This site on a LysR substrate-binding domain-containing protein from Faecalibacterium poses a mixed chemical problem: an exposed strand and nonpolar side chains lie among charged and polar groups, and a 70-residue minibinder must accommodate them together. All structures and effects on binding here are computed, not measured, and reflect a prediction model's judgment of the interface.

Target sequence: MRVDQTERLLTGLKAGLYDMVFCSYQPGENGLRFTPVVELPFVVAMLKDDPLAKCPSITPDQLAGRPMVFTDSPAYSDLLRRMLGEYGIRPEIRGYSNEDSVLLSMVQAGLGVFISTDHPQMYSPDTVLVPLRQDRYRRYVYMVTRPGLAASTAVAQLIRYNQQRAVPEQGRQPRADGGDKQ

Starting binder: MLVEFKNFKAVIEILSKSGSSFARALAPVMEPVYEEVQKRNKESGGKIRVRFELDEDDDDPVVAIRFEED

Predicted complex (target, then binder):
């Protein structure tokens, strides 16, 4: 379990060692301001000839019974298994890698589809990215700051710049939940 | 790792090559921040330090920024 480096940097942020921290959502940090600066939407990478490739979007239930390839990142893989599990899907994983080019090559070879976040490195002439429509899971990168006055005019202007670029948070949120703030 | 402003582009490249999908998604977010910092540095003479820490299997990239002047 690896949250202590984020906690150390957020402790440093509170103590004035840093002016901002970019990280995922951290529950229980009520004294800090979390500004979502990019949404990491889910997409499905597949061959252009896949029957689903022409859909403007697909839902997780349309992935039932389809072979898949996964990143070997434990946190992202665990999130995908939880999302698919809520739709009753246990993925048939045919391969994994921690490299985008290898994952794309697996899709190109017909090993399966890949649920990714929309990322320019996933584009290739033989594949498409089809949006995955579901409301329960959203990923964001947050800029985290102390509320109140910035340390300098330059810091204040940079914070304001990123706040003006903040993305709207979307999705249904369980009330009083213990860990999912979307 | 603590990075001075003159090496900000190197931080973006490190993020873009990361095995973490979260870190790779942060790289394009940092490009406009770099450009804005360059603009502000001409106005302030400031020096930005960036703390960048990755764990081997961590999908939770943490980039901390300290804006300091010499």
């Amino acid at each position: 379990m690896r949250v202590d480096q984020t906690e150390r940097l957020l402790t440093g942020l509170k103590a004035g060692l840093y002016d901002m921290v970019f990280c995922s959502y951290q529950p229980g940090e009520n004294g800090l301001r979390f500004t979502p600066v990019v949404e990491l939407p889910f997409v499905v990478a597949m061959l252009k000839d896949d029957p689903l490739a022409k859909c403007p979007s697909i839902t997780p239930d349309q992935l039932a019974g389809r072979p898949m390839v996964f990143t070997d990142s434990p946190a992202y893989s665990d999130l995908l298994r939880r999302m698919l599990g809520e739709y009753g899907i246990r993925p048939e994983i045919r391969g994994y890698s921690n490299e985008d080019s290898v994952l794309l090559s697996m899709v190109q070879a017909g090993l399966g589809v890949f649920i990714s976040t929309d990322h320019p490195q996933m584009y290739s002439p033989d594949t498409v990215l089809v949006p995955l429509r579901q409301d329960r899971y959203r990923r964001y990168v947050y800029m985290v700051t102390r509320p109140g006055l910035a340390a300098s005019t330059a810091v204040a202007q940079l914070i304001r710049y990123n706040q003006q670029r903040a993305v709207p948070e979307q999705g249904r949120q369980p009330r009083a939940d213990g860990g999912d703030k979307q | 790792m603590l990075v001075e402003f003159k090496n900000f582009k190197a931080v973006i490249e490190i993020l873009s090559k990361s095995g973490s999908s979260f870190a790779r998604a942060l790289a394009p977010v940092m490009e406009p921040v770099y450009e804005e910092v360059q603009k502000r540095n001409k106005e302030s003479g400031g020096k930005i330090r960036v703390r960048f820490e990755l764990d081997e299997d961590d999908d939770d990239p943490v980039v901390a920024i300290r804006f300091e002047e010499d």

Each candidate is built on the parent, the best design so far, which changes only when a candidate outranks it.

## Candidate 1

Q: What does A64S do in the binder's third strand?

A: It is predicted to be strongly deleterious. Alanine rests against target L9 and Y18, whereas the serine version cannot be placed reliably. A hydroxyl probably suits this nonpolar patch poorly.

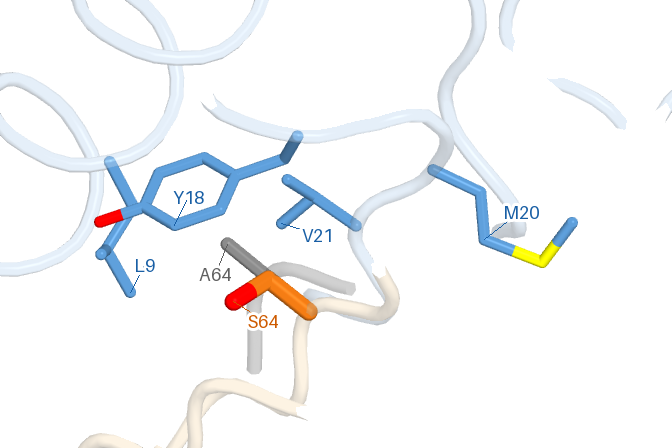
A64S beside target L9, Y18, M20 and V21, with the old side chain gray, the new one orange and target residues blue. Only one of the repeated predictions is pictured each time, with dashes for its possible hydrogen bonds; a bond that most other predictions lack is treated as absent in the text.

## Candidate 2

Q: How does F22S+A64F fare?

A: It is a poorer predicted binder. In the second helix, serine gives up most of phenylalanine's packing against target C23, S24, L40, R139 and V141. Binder F64 adds target V21 to its contacts, but neither replacement's effect is isolated.

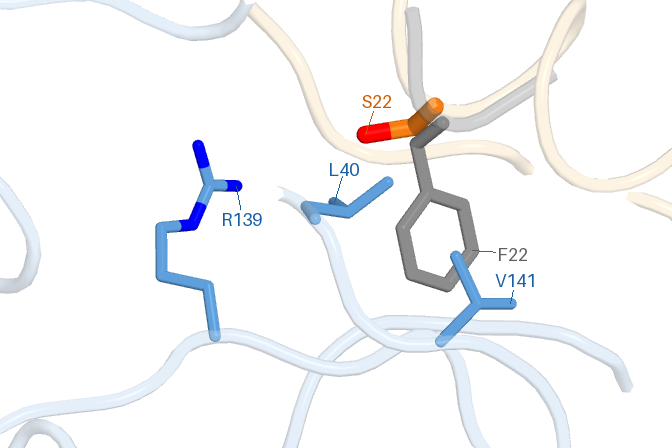
F22S near target L40, R139 and V141, with the old binder overlaid on the new pose.

## Candidate 3

Q: What about V62S+I65V, both in the third strand?

A: The pair is predicted to be beneficial and is carried forward. Binder S62 loses target L9 but hydrogen-bonds to T6, plausibly a better match for that hydroxyl. Binder V65 preserves backbone pairing with target D19 and M20. Either replacement could be responsible.

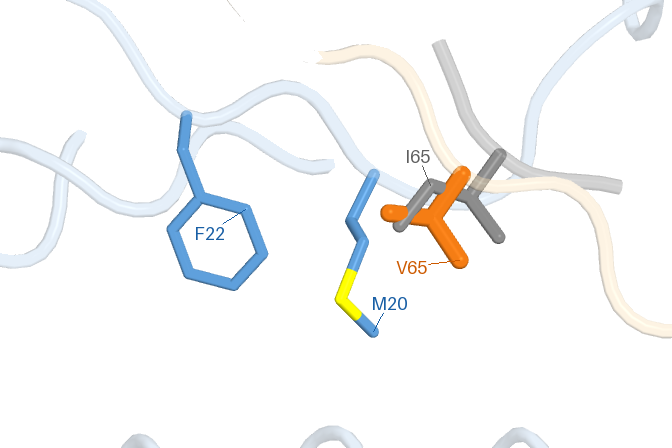
I65V beside target M20 and F22.

## Candidate 4

Q: What happens with F22D alone?

A: Binding becomes far less likely, by the model. A salt bridge to target R139 replaces broad aromatic packing, and binder D59 loses hydrogen bonds to target T71, S73 and N98. In this parent, the charge pair apparently cannot cover those losses.

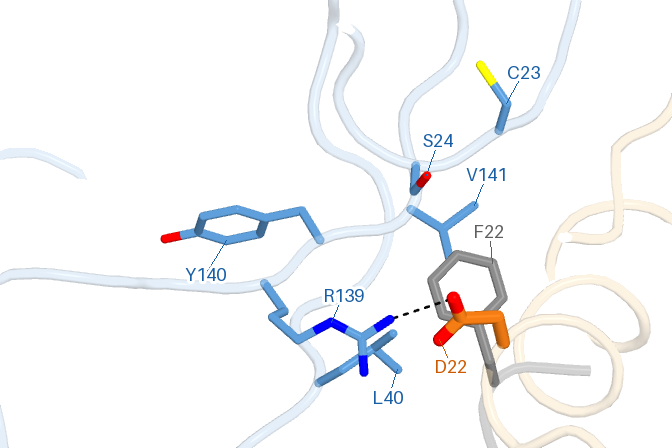
F22D among target C23, S24, L40, R139 and V141.

## Candidate 5

Q: How do the loop replacements G19D+D60N perform?

A: Together they are predicted to be deleterious. Binder D19 hydrogen-bonds to target S101 but approaches the like-charged E99. Binder N60 hydrogen-bonds to target S73 and R139, giving up a salt bridge to the latter. Either charge change might contribute.

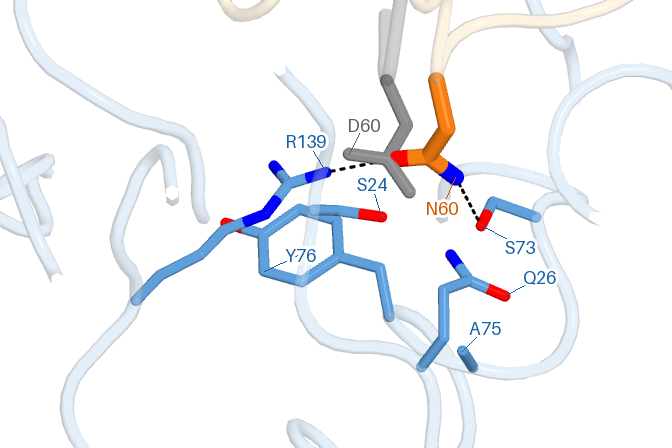
D60N near target S24, S73, Y76 and R139.

## Candidate 6

Q: What follows from S21A in the second helix?

A: The predicted effect is neutral. A hydrogen bond to target T117 and packing on H119 give way to a backbone hydrogen bond with D100, suggesting that the hydroxyl is dispensable.

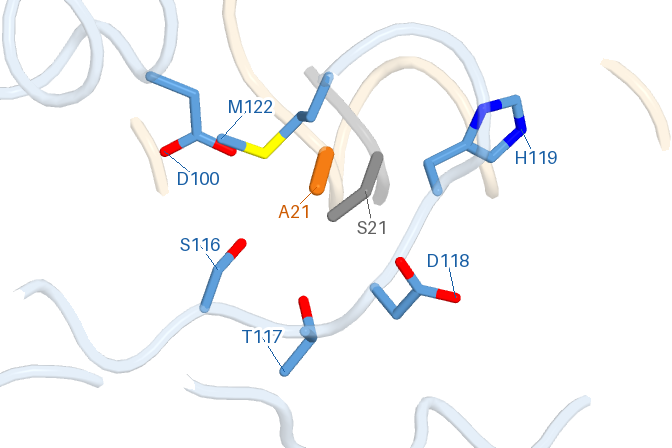
S21A near target D100, T117 and H119.

## Candidate 7

Q: How does F22D+V33L+D55N+D60N compare?

A: It is a better predicted binder and becomes the parent. Binder D22 again pairs with target R139, while L33 packs against target F22, which valine only grazed. Binder N55 and N60 both hydrogen-bond to target T6. Since N60 leaves target R139, the two binder acids no longer risk competing for it. That may explain why F22D is now tolerated, though no replacement can be credited individually.

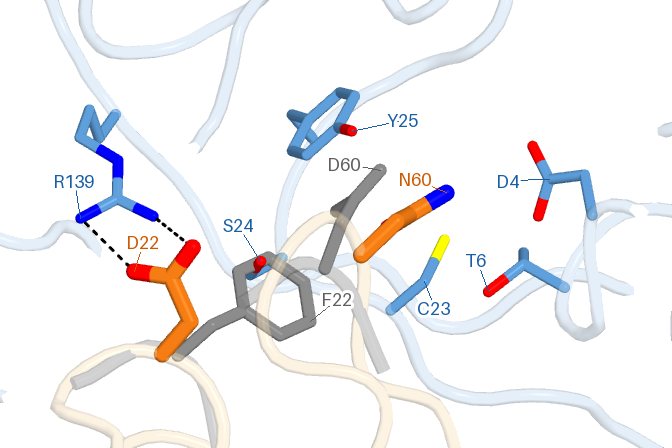
D60N and F22D with target D4, T6, Y25 and R139, the old binder overlaid on the new pose.

## Candidate 8

Q: What comes of S16D+L33F+N55S+D57N?

A: Predicted binding is about unchanged. Binder F33 spreads across target M20, F22, L158, Y161 and N162, and D16 keeps the backbone bond to target Q121. Binder S55 switches its hydrogen bond to target Q5, from which N57 largely withdraws. Gains and losses may cancel.

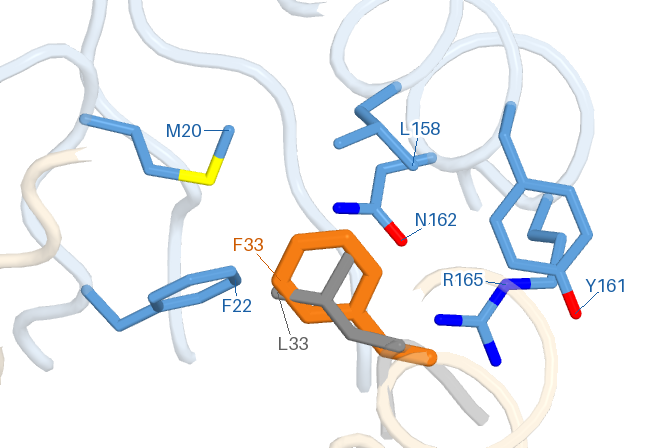
L33F among target M20, F22, L158, Y161 and N162.

## Candidate 9

Q: What does L26E do in the second helix?

A: It gives a much poorer predicted binder. Leucine covers target F22, C23 and V141, while glutamate retains only V141. Placing a charge against this nonpolar surface is probably costly.

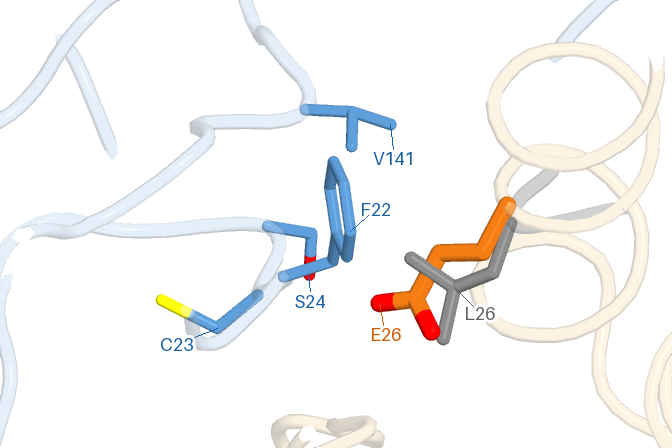
L26E beside target F22, C23, S24 and V141.

## Candidate 10

Q: Where does L2M+K17G+E35A+F67L land?

A: It is predicted to be neutral. Binder positions 17 and 35 hardly engage the target, and M2 still touches target L9. Binder L67 packs less widely but keeps its backbone bond to target D19, which may suffice.

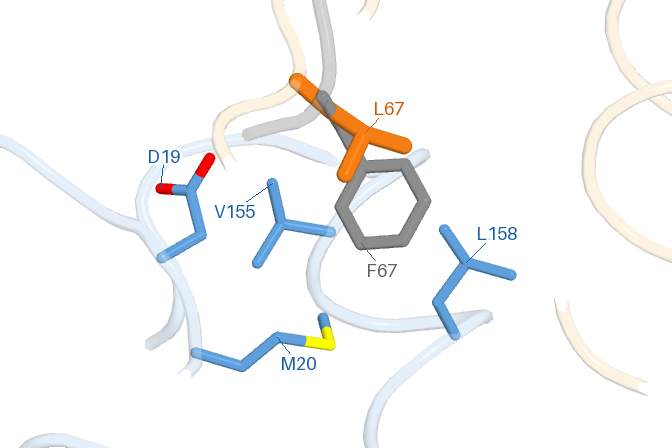
F67L near target D19, M20, V155 and L158.

## Candidate 11

Q: And L33P+D57E?

A: This candidate is far less likely to bind, by the model. Binder position 33 leaves target F22 for L158 and Y161, and position 57 loses target Q5. Proline may distort the second helix, though its effect is not isolated.

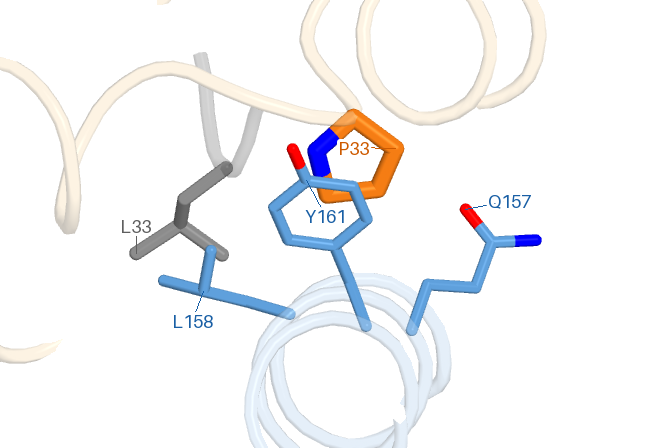
L33P near target Q157, L158 and Y161, with the old binder overlaid on the new pose.

## Candidate 12

Q: What results from S21Y+L33D+E36Y+S62Y?

A: The set is predicted to be strongly deleterious. Binder D33 gains a salt bridge to target R165 but abandons F22. The tyrosines at 21 and 62 forfeit hydrogen bonds to target D100 and T6, while Y36 adds target Q157. Lost nonpolar packing and extra bulk are both plausible causes.

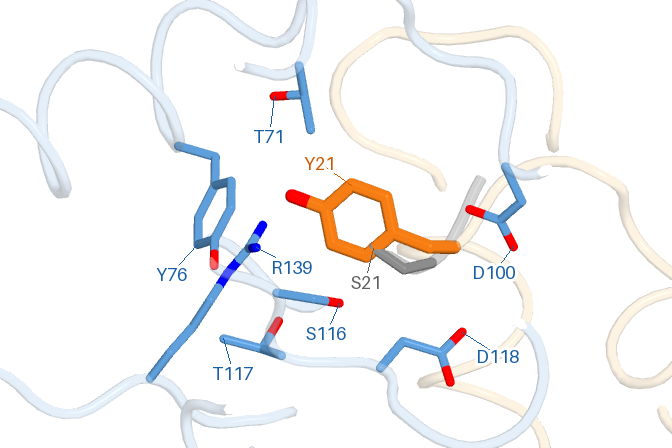
S21Y near target T71, Y76, D100 and D118.

## Candidate 13

Q: How does G19D+V29I do?

A: It is about as likely to bind as the parent, by the model. Binder I29 touches the same residues as valine: target F22, V37, V38 and V141. Binder D19 exchanges a bond to target D100's backbone for one to S101's, near the acidic E99, apparently an even trade.

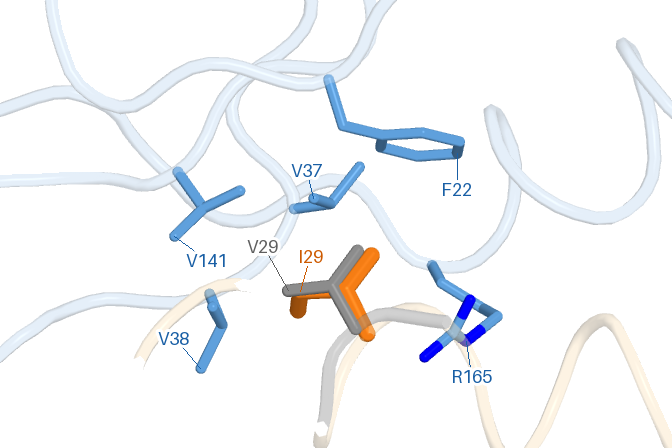
V29I against target F22, V37, V38 and V141.

## Candidate 14

Q: What is the effect of the strand replacements I48L+F67L?

A: The prediction is again neutral. Binder L48 only brushes target A154. Binder L67 packs against target A154 and V155 and retains its backbone bond to D19, further suggesting that the aromatic ring is optional.

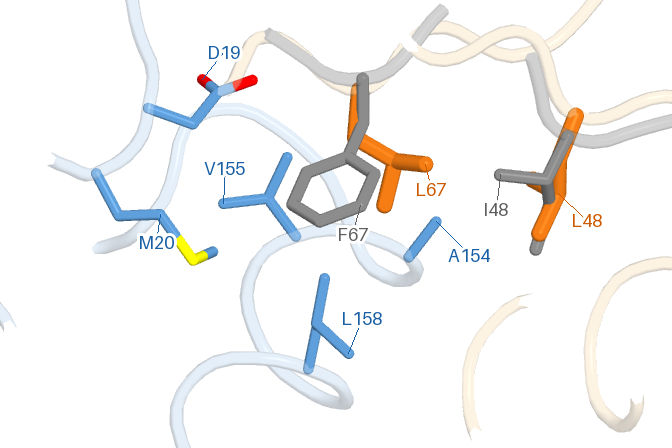
F67L and I48L near target D19, M20, A154, V155 and L158.

## Candidate 15

Q: How does R24Q+E36Q+A64G+V65I turn out?

A: It is a poorer predicted binder. Binder Q24 lacks arginine's salt bridge to target D100, and G64 scarcely reaches target L9 and Y18. Positions 36 and 65 keep their contacts, so those two losses are the likelier causes.

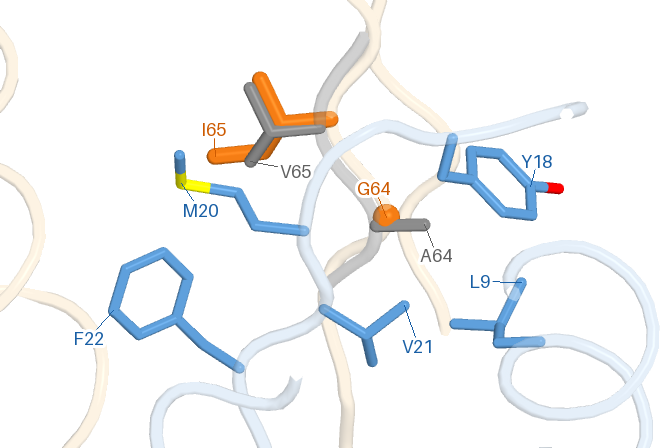
V65I and A64G beside target L9, Y18, M20, V21 and F22.

## Candidate 16

Q: What does the loop replacement D58N change?

A: It is predicted to be beneficial and joins the parent. Aspartate contacts target N98 but sits near the negative E99, whereas asparagine hydrogen-bonds to E99. Relief of charge repulsion probably explains the gain.

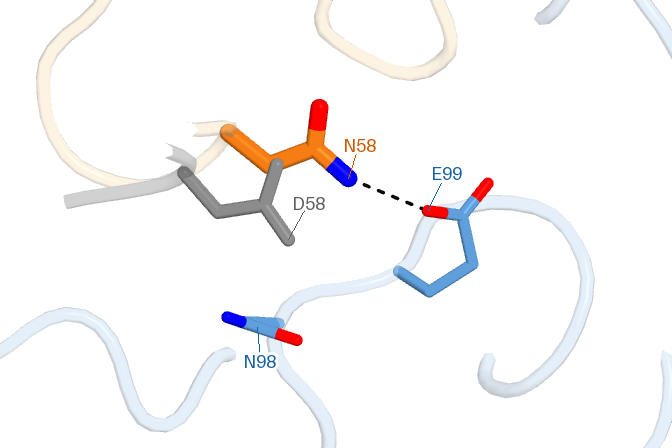
D58N beside target N98 and E99.

## Candidate 17

Q: What happens with G19D+E36D+R40H+E53F?

A: Binding is more likely, by the model, and all four are kept. Binder D19 hydrogen-bonds with target D100 and S101 despite nearby E99. Binder D36 adds a hydrogen bond to target N162 and a salt bridge to R165. Binder H40 trades target Q157 and L158 for A154, and F53 retains contact with target Y18. The new polar bonds may help, but earlier candidates containing G19D show no gain, so credit stays with the group.

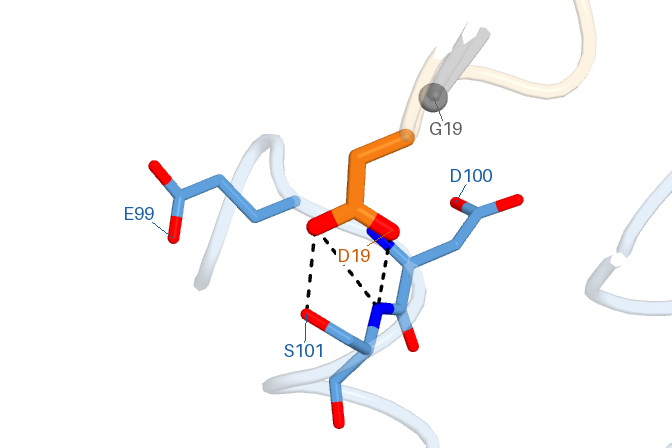
G19D beside target E99, D100 and S101.

## The resulting design

Candidate 17 is the best overall, a far better predicted binder than the start, with a confidently modelled interface. It carries G19D+F22D+V33L+E36D+R40H+E53F+D55N+D58N+D60N+V62S+I65V.

Final sequence: MLVEFKNFKAVIEILSKSDSSDARALAPVMEPLYEDVQKHNKESGGKIRVRFFLNEDNDNPSVAVRFEED

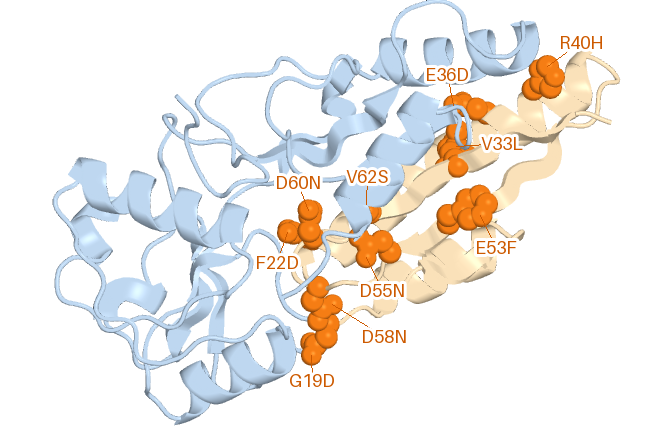
The final complex, with the target pale blue, the binder pale orange and side chains that differ from the start as orange spheres.

## What this target wants

The predictions favor a binder strand whose positions 63 and 65 pair with the backbone of target D19, M20 and F22. Alongside, they favor alanine at 64 against target L9 and Y18, and serine at 62 facing target T6. The helix does best with nonpolar side chains at 26, 29 and 33, covering target F22 and its neighbours, and positions 29, 33 and 67 tolerate some variation in size.

Around this core, the predictions favor asparagine at binder 58, near target E99. Less separable evidence supports asparagines at 55 and 60, and salt bridges from binder D22, R24 and D36 to target R139, D100 and R165, respectively. They disfavor acids at 26 or 33, proline at 33, serine at 64, and removing the aromatic ring at binder 22 without supporting changes elsewhere.